Target sequence: MPAPTASKSIDKQALTPLELEIMQVLWSAGPSTASEVVPQLAGNLAYNTVQTMLQVLLRKGRVKRVAEGRAYRYRATVTRERAAGSAISDLVKRMFGGSAEAMLLAMVDAGQVGAEDLQRARKALQAAEKSAEAAAKEARG

Starting minibinder sequence: MKKKNKDSSLSEKVRSLAKLLLRFFVKMAKEGIFIDEMLEFAYYASVFYPDDKDFQEGYEYFKKVKEENKKKKKQ

The target is a putative transcriptional regulator, or possibly one domain of it. The site is mostly helical, running from Leu15 to Trp27 and from Arg80 to Gln112, with charged residues bordering its hydrophobic surface. The 75-residue binder meets it with two helices and the loop between them. All structures and effects described here come from computation rather than experiment. Each candidate applies its mutations to the incumbent, the best binder so far, and is compared with it.

The first candidate changes Phe25 to Tyr and Phe48 to Tyr, and predicted binding is weaker. Phe25, in the first helix, lies against the target's Leu91 and Met95, while Phe48, in the second, meets its Leu20, Trp27, Arg80, Ala83 and Ala84. Hydroxyls may be awkward on these largely nonpolar patches, but the variant cannot be placed reliably and neither mutation is isolated.

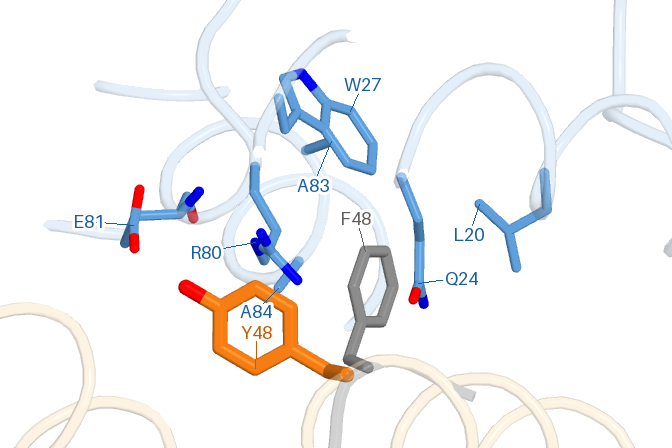
Phe48 to Tyr near target Leu20, Trp27 and Arg80, with the old side chain gray, the new one orange and target residues blue. Only one of the repeated predictions is pictured each time, with dashes for its possible hydrogen bonds; some don't hold up in repeat predictions, and the text doesn't count them.

Leu17 to Ala with Leu20 to Glu leaves predicted binding about the same. On the first helix, Ala17 keeps target Ala124 but loses Ala121 and Leu125, and Glu20 trades target Val113 for a salt bridge with Arg120. The pose shifts, and gains and losses may cancel.

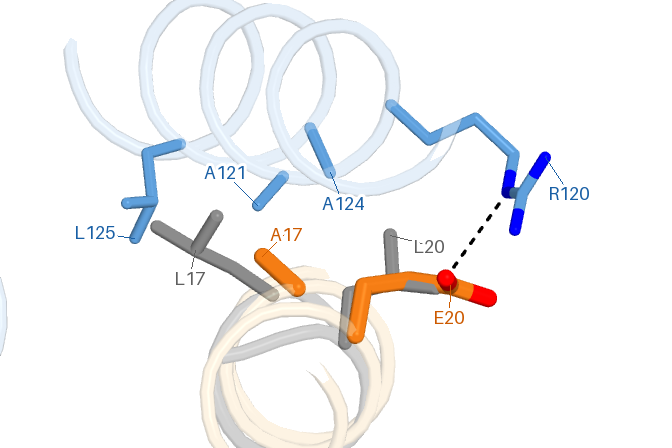
Leu17 to Ala and Leu20 to Glu beside target Arg120, Ala121, Ala124 and Leu125.

Arg23 to Ser together with Leu39 to Phe is computed to be neutral. Arg23 only grazes target Gln112, and Ser23 has no lasting contact. Position 39, in the second helix, stays off the target either way.

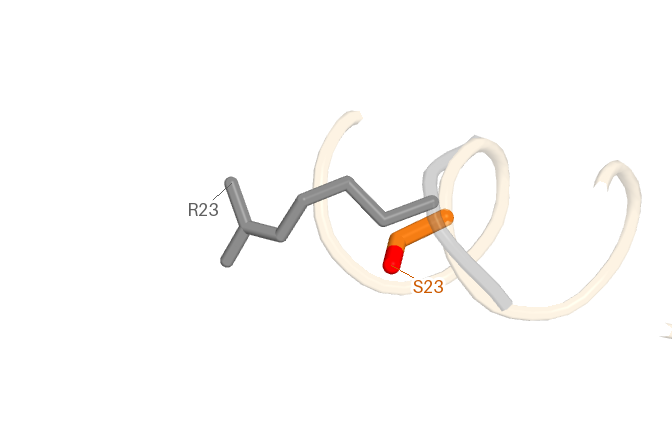
Arg23 to Ser, with no target residue close enough to draw.

Ala18 to Val with Phe48 to Ile is predicted to stabilize the complex. Val18, in the first helix, rests against target Ile88, which alanine hardly reached. Ile48 loses Trp27 but keeps the rest of its patch and adds a backbone hydrogen bond to Arg80. Binder Leu17 and Leu21 also gain Ile88, and Ser11 hydrogen-bonds to target Glu81. The branched side chains may seat both helices better, though the credit cannot be divided. This candidate becomes the incumbent.

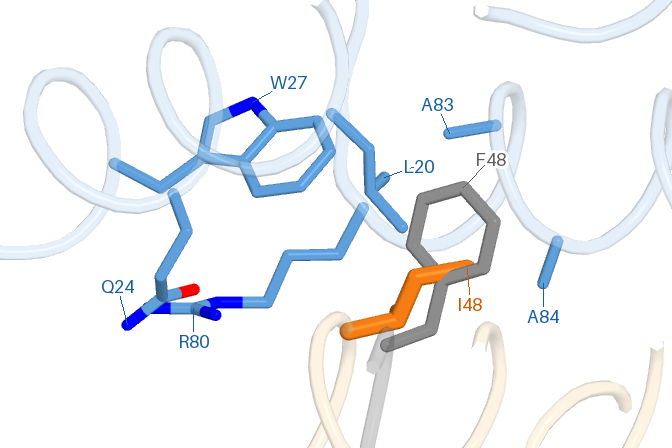
Phe48 to Ile among target Leu20, Trp27, Arg80, Ala83 and Ala84.

Phe25 to Leu, on its own, is predicted to boost binding greatly. Leucine keeps the same target partners, Leu91 and Met95, while elsewhere binder Leu20 gains Val113, Phe24 regains Phe96 and Met38 gains Met95. A smaller hydrophobic side chain probably lets its neighbors settle closer to the target. Leu25 joins the incumbent.

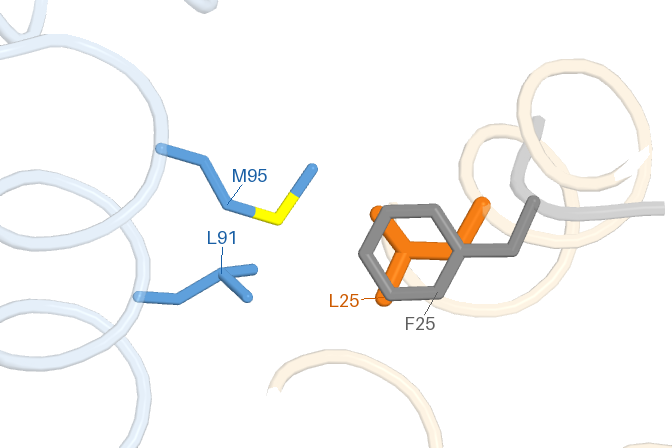
Phe25 to Leu beside target Leu91 and Met95.

With Phe34 to Tyr and Asp36 to Trp, predicted binding is much weaker. Phe34 reaches from the loop to target Met95, a contact Tyr34 fails to hold, and position 36 makes no stable contact before or after. Binder Glu37 also loses Met95, and Lys27 its hydrogen bond to the backbone of target Ala110. Despite some new contacts, disruption around Met95 is a plausible cause.

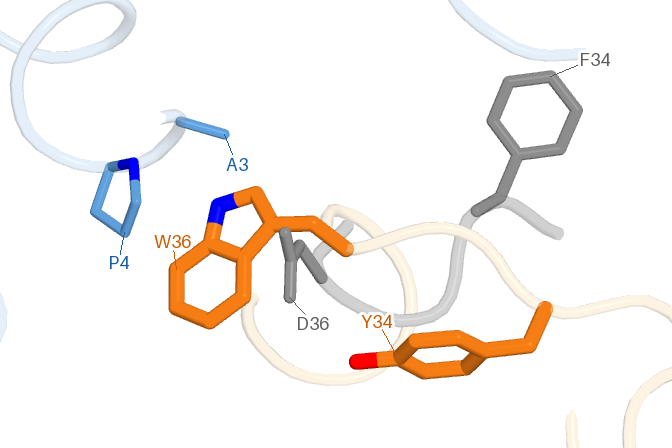
Phe34 to Tyr and Asp36 to Trp, with target Ala3 and Pro4.

Phe41 to Asp is predicted to destabilize the complex severely. The ring extends from the second helix onto target Ala87, Ile88 and Leu91, and with aspartate no dependable binding mode emerges. The likely cause is the loss of hydrophobic cover, compounded by a charge that is costly to bury.

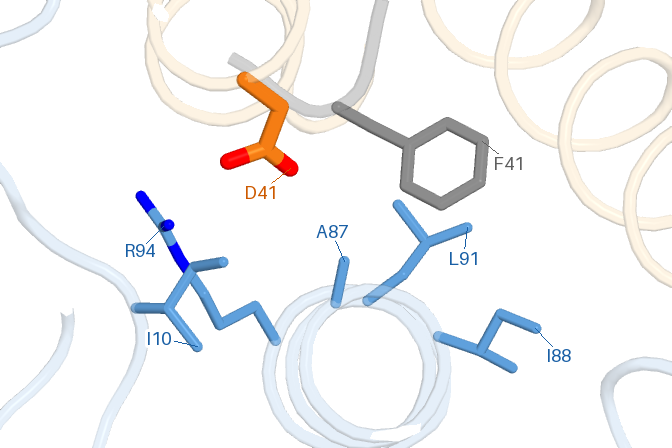
Phe41 to Asp near target Ala87, Ile88 and Leu91.

The candidate carrying Met28 to Phe and Met38 to Leu is expected to be a weaker binder. Both positions, one on each helix, still touch target Met95, and Phe28 adds Phe96, but the hydrogen bond from binder Lys27 to Ala110 disappears. Flexible methionines may fit this junction better.

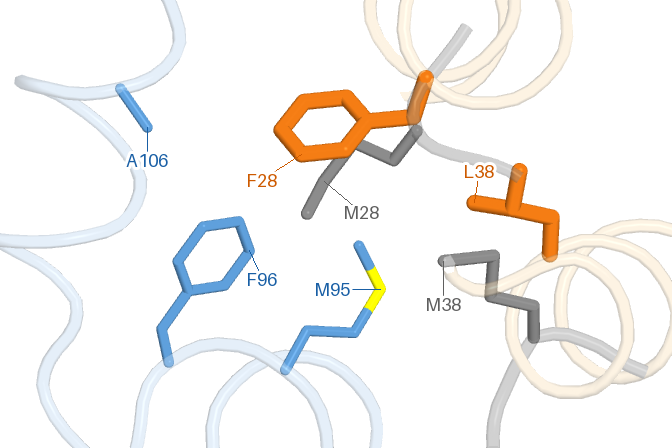
Met28 to Phe and Met38 to Leu near target Met95, Phe96 and Ala106.

Shortening Glu37 to Asp makes no appreciable difference to predicted binding. This second-helix residue stays against target Arg94 and Met95 and gains a salt bridge with Arg94. Competition from water may limit what the ion pair is worth. The incumbent keeps Glu37.

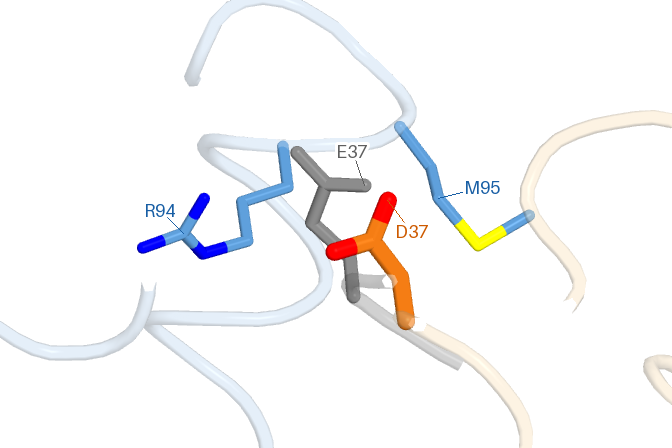
Glu37 to Asp beside target Arg94 and Met95.

Val14 to Asn with Lys27 to His is computed to be unfavorable. In the first helix, Asn14 exchanges valine's nonpolar contact with target Glu81 for a hydrogen bond to its backbone. His27 stays beside Gln112 but loses the bond to Ala110, perhaps for lack of reach. Either change could be responsible.

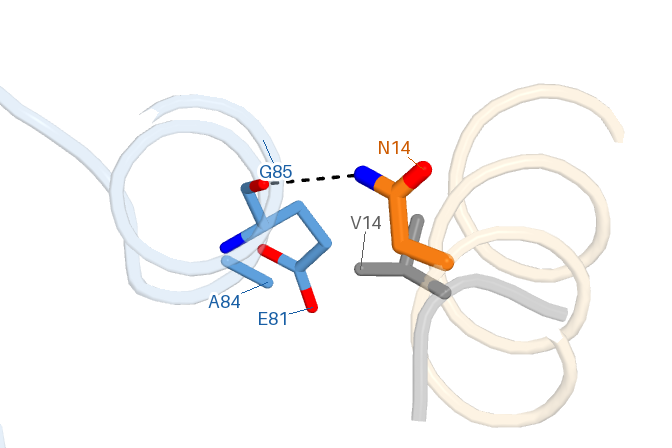
Val14 to Asn near target Glu81, Ala84 and Gly85.

Leu25 to Glu and Tyr43 to Leu together are predicted to diminish binding sharply. The variant's placement is uncertain, but glutamate would bring a charge to target Leu91 and Met95. On the second helix, leucine would give up the ring that touches target Pro17 and the hydroxyl that bonds to Glu21. Both could contribute.

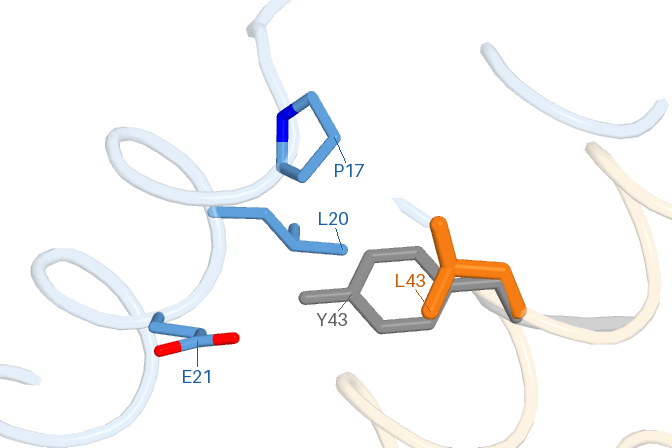
Tyr43 to Leu near target Pro17, Leu20 and Glu21.

Ser11 to Arg gives much weaker predicted binding. Serine, early in the first helix, sits against target Glu81 and hydrogen-bonds to it. Arginine would complement that charge, yet the variant finds no convincing pose. It may be too long for the space, or repelled by target Arg80.

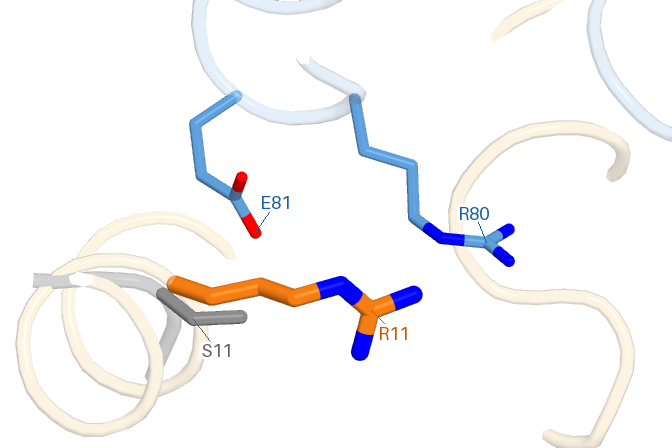
Ser11 to Arg beside target Arg80 and Glu81.

Combining Leu25 to Trp with Lys27 to Arg is computed to be highly unfavorable. The resulting arrangement is too uncertain to read contacts from. Tryptophan probably crowds target Leu91 and Met95, consistent with leucine outperforming phenylalanine there, though arginine might also disturb the bond to Ala110.

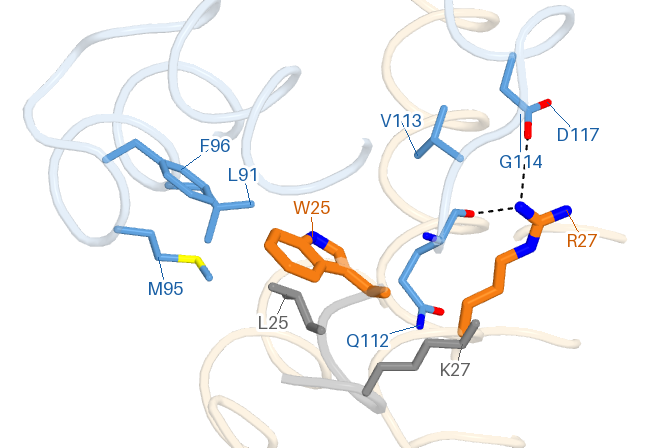
Leu25 to Trp and Lys27 to Arg near target Leu91, Met95, Phe96 and Gln112.

Leu21 to Trp with Glu40 to His is expected to make a far weaker binder. On the first helix, Trp21 keeps target Ile88 and Met103, adds Leu91 and Val92, and loses Met107. On the second, Glu40 lies near the like-charged target Asp90 but pairs with Arg94, whereas His40 touches Pro17 instead. Binder Glu37 and Met38 both lose Met95. The bulky ring, the lost salt bridge or both may be responsible.

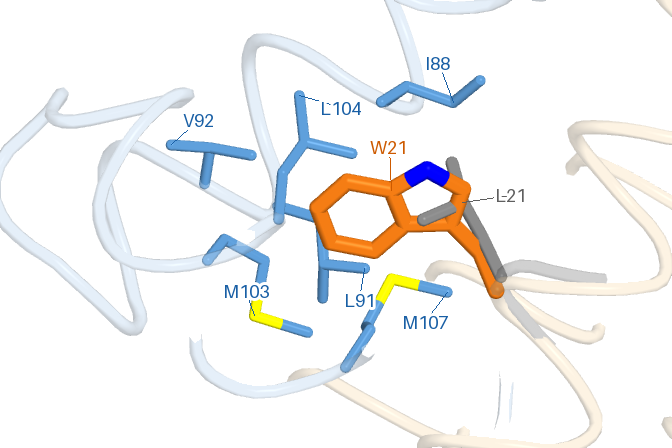
Leu21 to Trp among target Ile88, Leu91, Val92, Met103 and Met107.

Predicted binding is essentially unchanged by Arg23 to Gln. Both side chains merely brush target Gln112, which suggests again that this position contributes little.

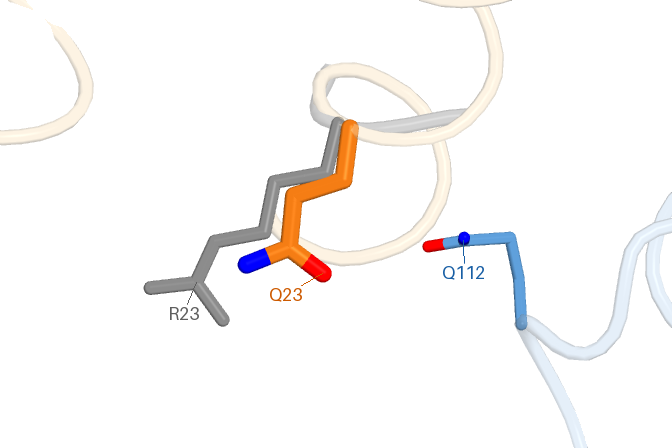
Arg23 to Gln beside target Gln112.

Leu21 to Ala is also computed to be neutral. Leucine's contacts with target Ile88, Met103 and Met107 shrink to a faint touch on Met103. Binder Phe24 picks up Met103 and Tyr49 reaches Arg80, which may compensate, although the contacts do not fully explain the tolerance. Leu21 stays.

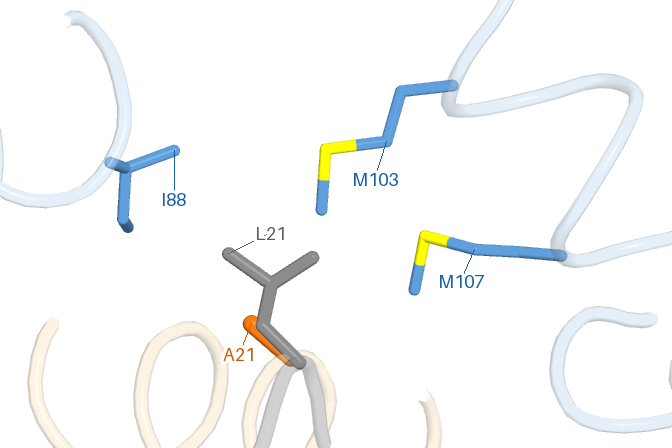
Leu21 to Ala near target Ile88, Met103 and Met107.

With Phe24 to Tyr and Ala45 to Met, predicted binding is stronger. Tyr24, in the first helix, keeps target Phe96, Ala106, Met107 and Ala110 but loses Gln112, with no hydrogen bond evident for its hydroxyl. Met45 reaches from the second helix to target Ala84, where alanine had no stable contact. Binder Ile48 gains Trp27, and Leu21 moves from Ile88 to Leu91. Methionine may fill a gap, but neither mutation is tested alone. Both are kept.

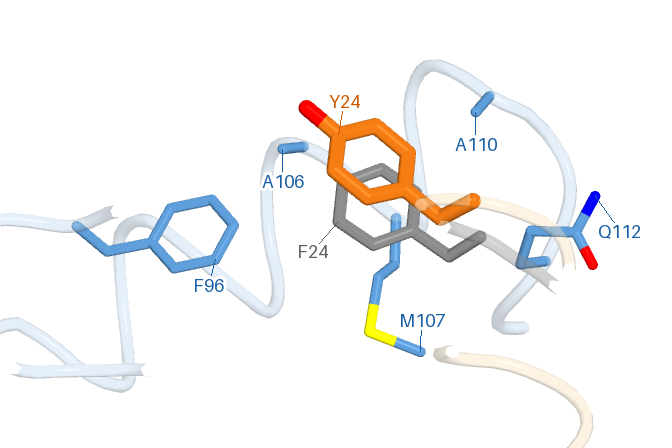
Phe24 to Tyr among target Phe96, Ala106, Met107, Ala110 and Gln112.

This candidate is the best overall, carrying Val18, Tyr24, Leu25, Met45 and Ile48. Its interface is modelled with confidence, and its predicted binding is much stronger than that of the starting design.

Final sequence: MKKKNKDSSLSEKVRSLVKLLLRYLVKMAKEGIFIDEMLEFAYYMSVIYPDDKDFQEGYEYFKKVKEENKKKKKQ

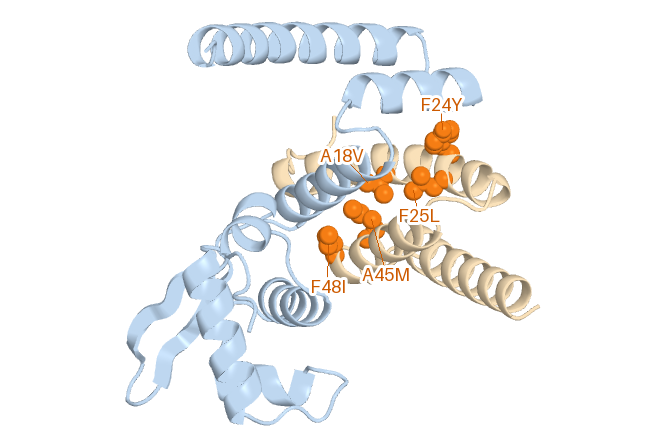
The final complex, with the target pale blue, the binder pale orange and the mutated side chains as orange spheres.

The predictions favor a closely fitted hydrophobic core. The clearest evidence is for binder Leu25 against target Leu91 and Met95, and for Phe41 over Ala87, Ile88 and Leu91. The best design also surrounds target Met95 with Met28, Phe34 and Met38 and holds an aromatic ring at position 24 against Phe96 and Met107. Its nonpolar Val18, Met45 and Ile48 arrive in paired changes, so their individual value is less certain.

At the rim, the predictions favor a small hydrogen-bonding residue at binder position 11, facing target Glu81. They also support keeping Lys27 for the Ala110 backbone, Glu40 for Arg94 and Tyr43 for Glu21, though each is changed only alongside another mutation. Positions 17, 20, 23 and 39 tolerate the substitutions tried, as do 21 with alanine and 37 with aspartate. The changes to avoid are charge in the core, arginine at position 11, aromatic bulk at 25 and possibly 21, and anything that loosens the cluster around target Met95.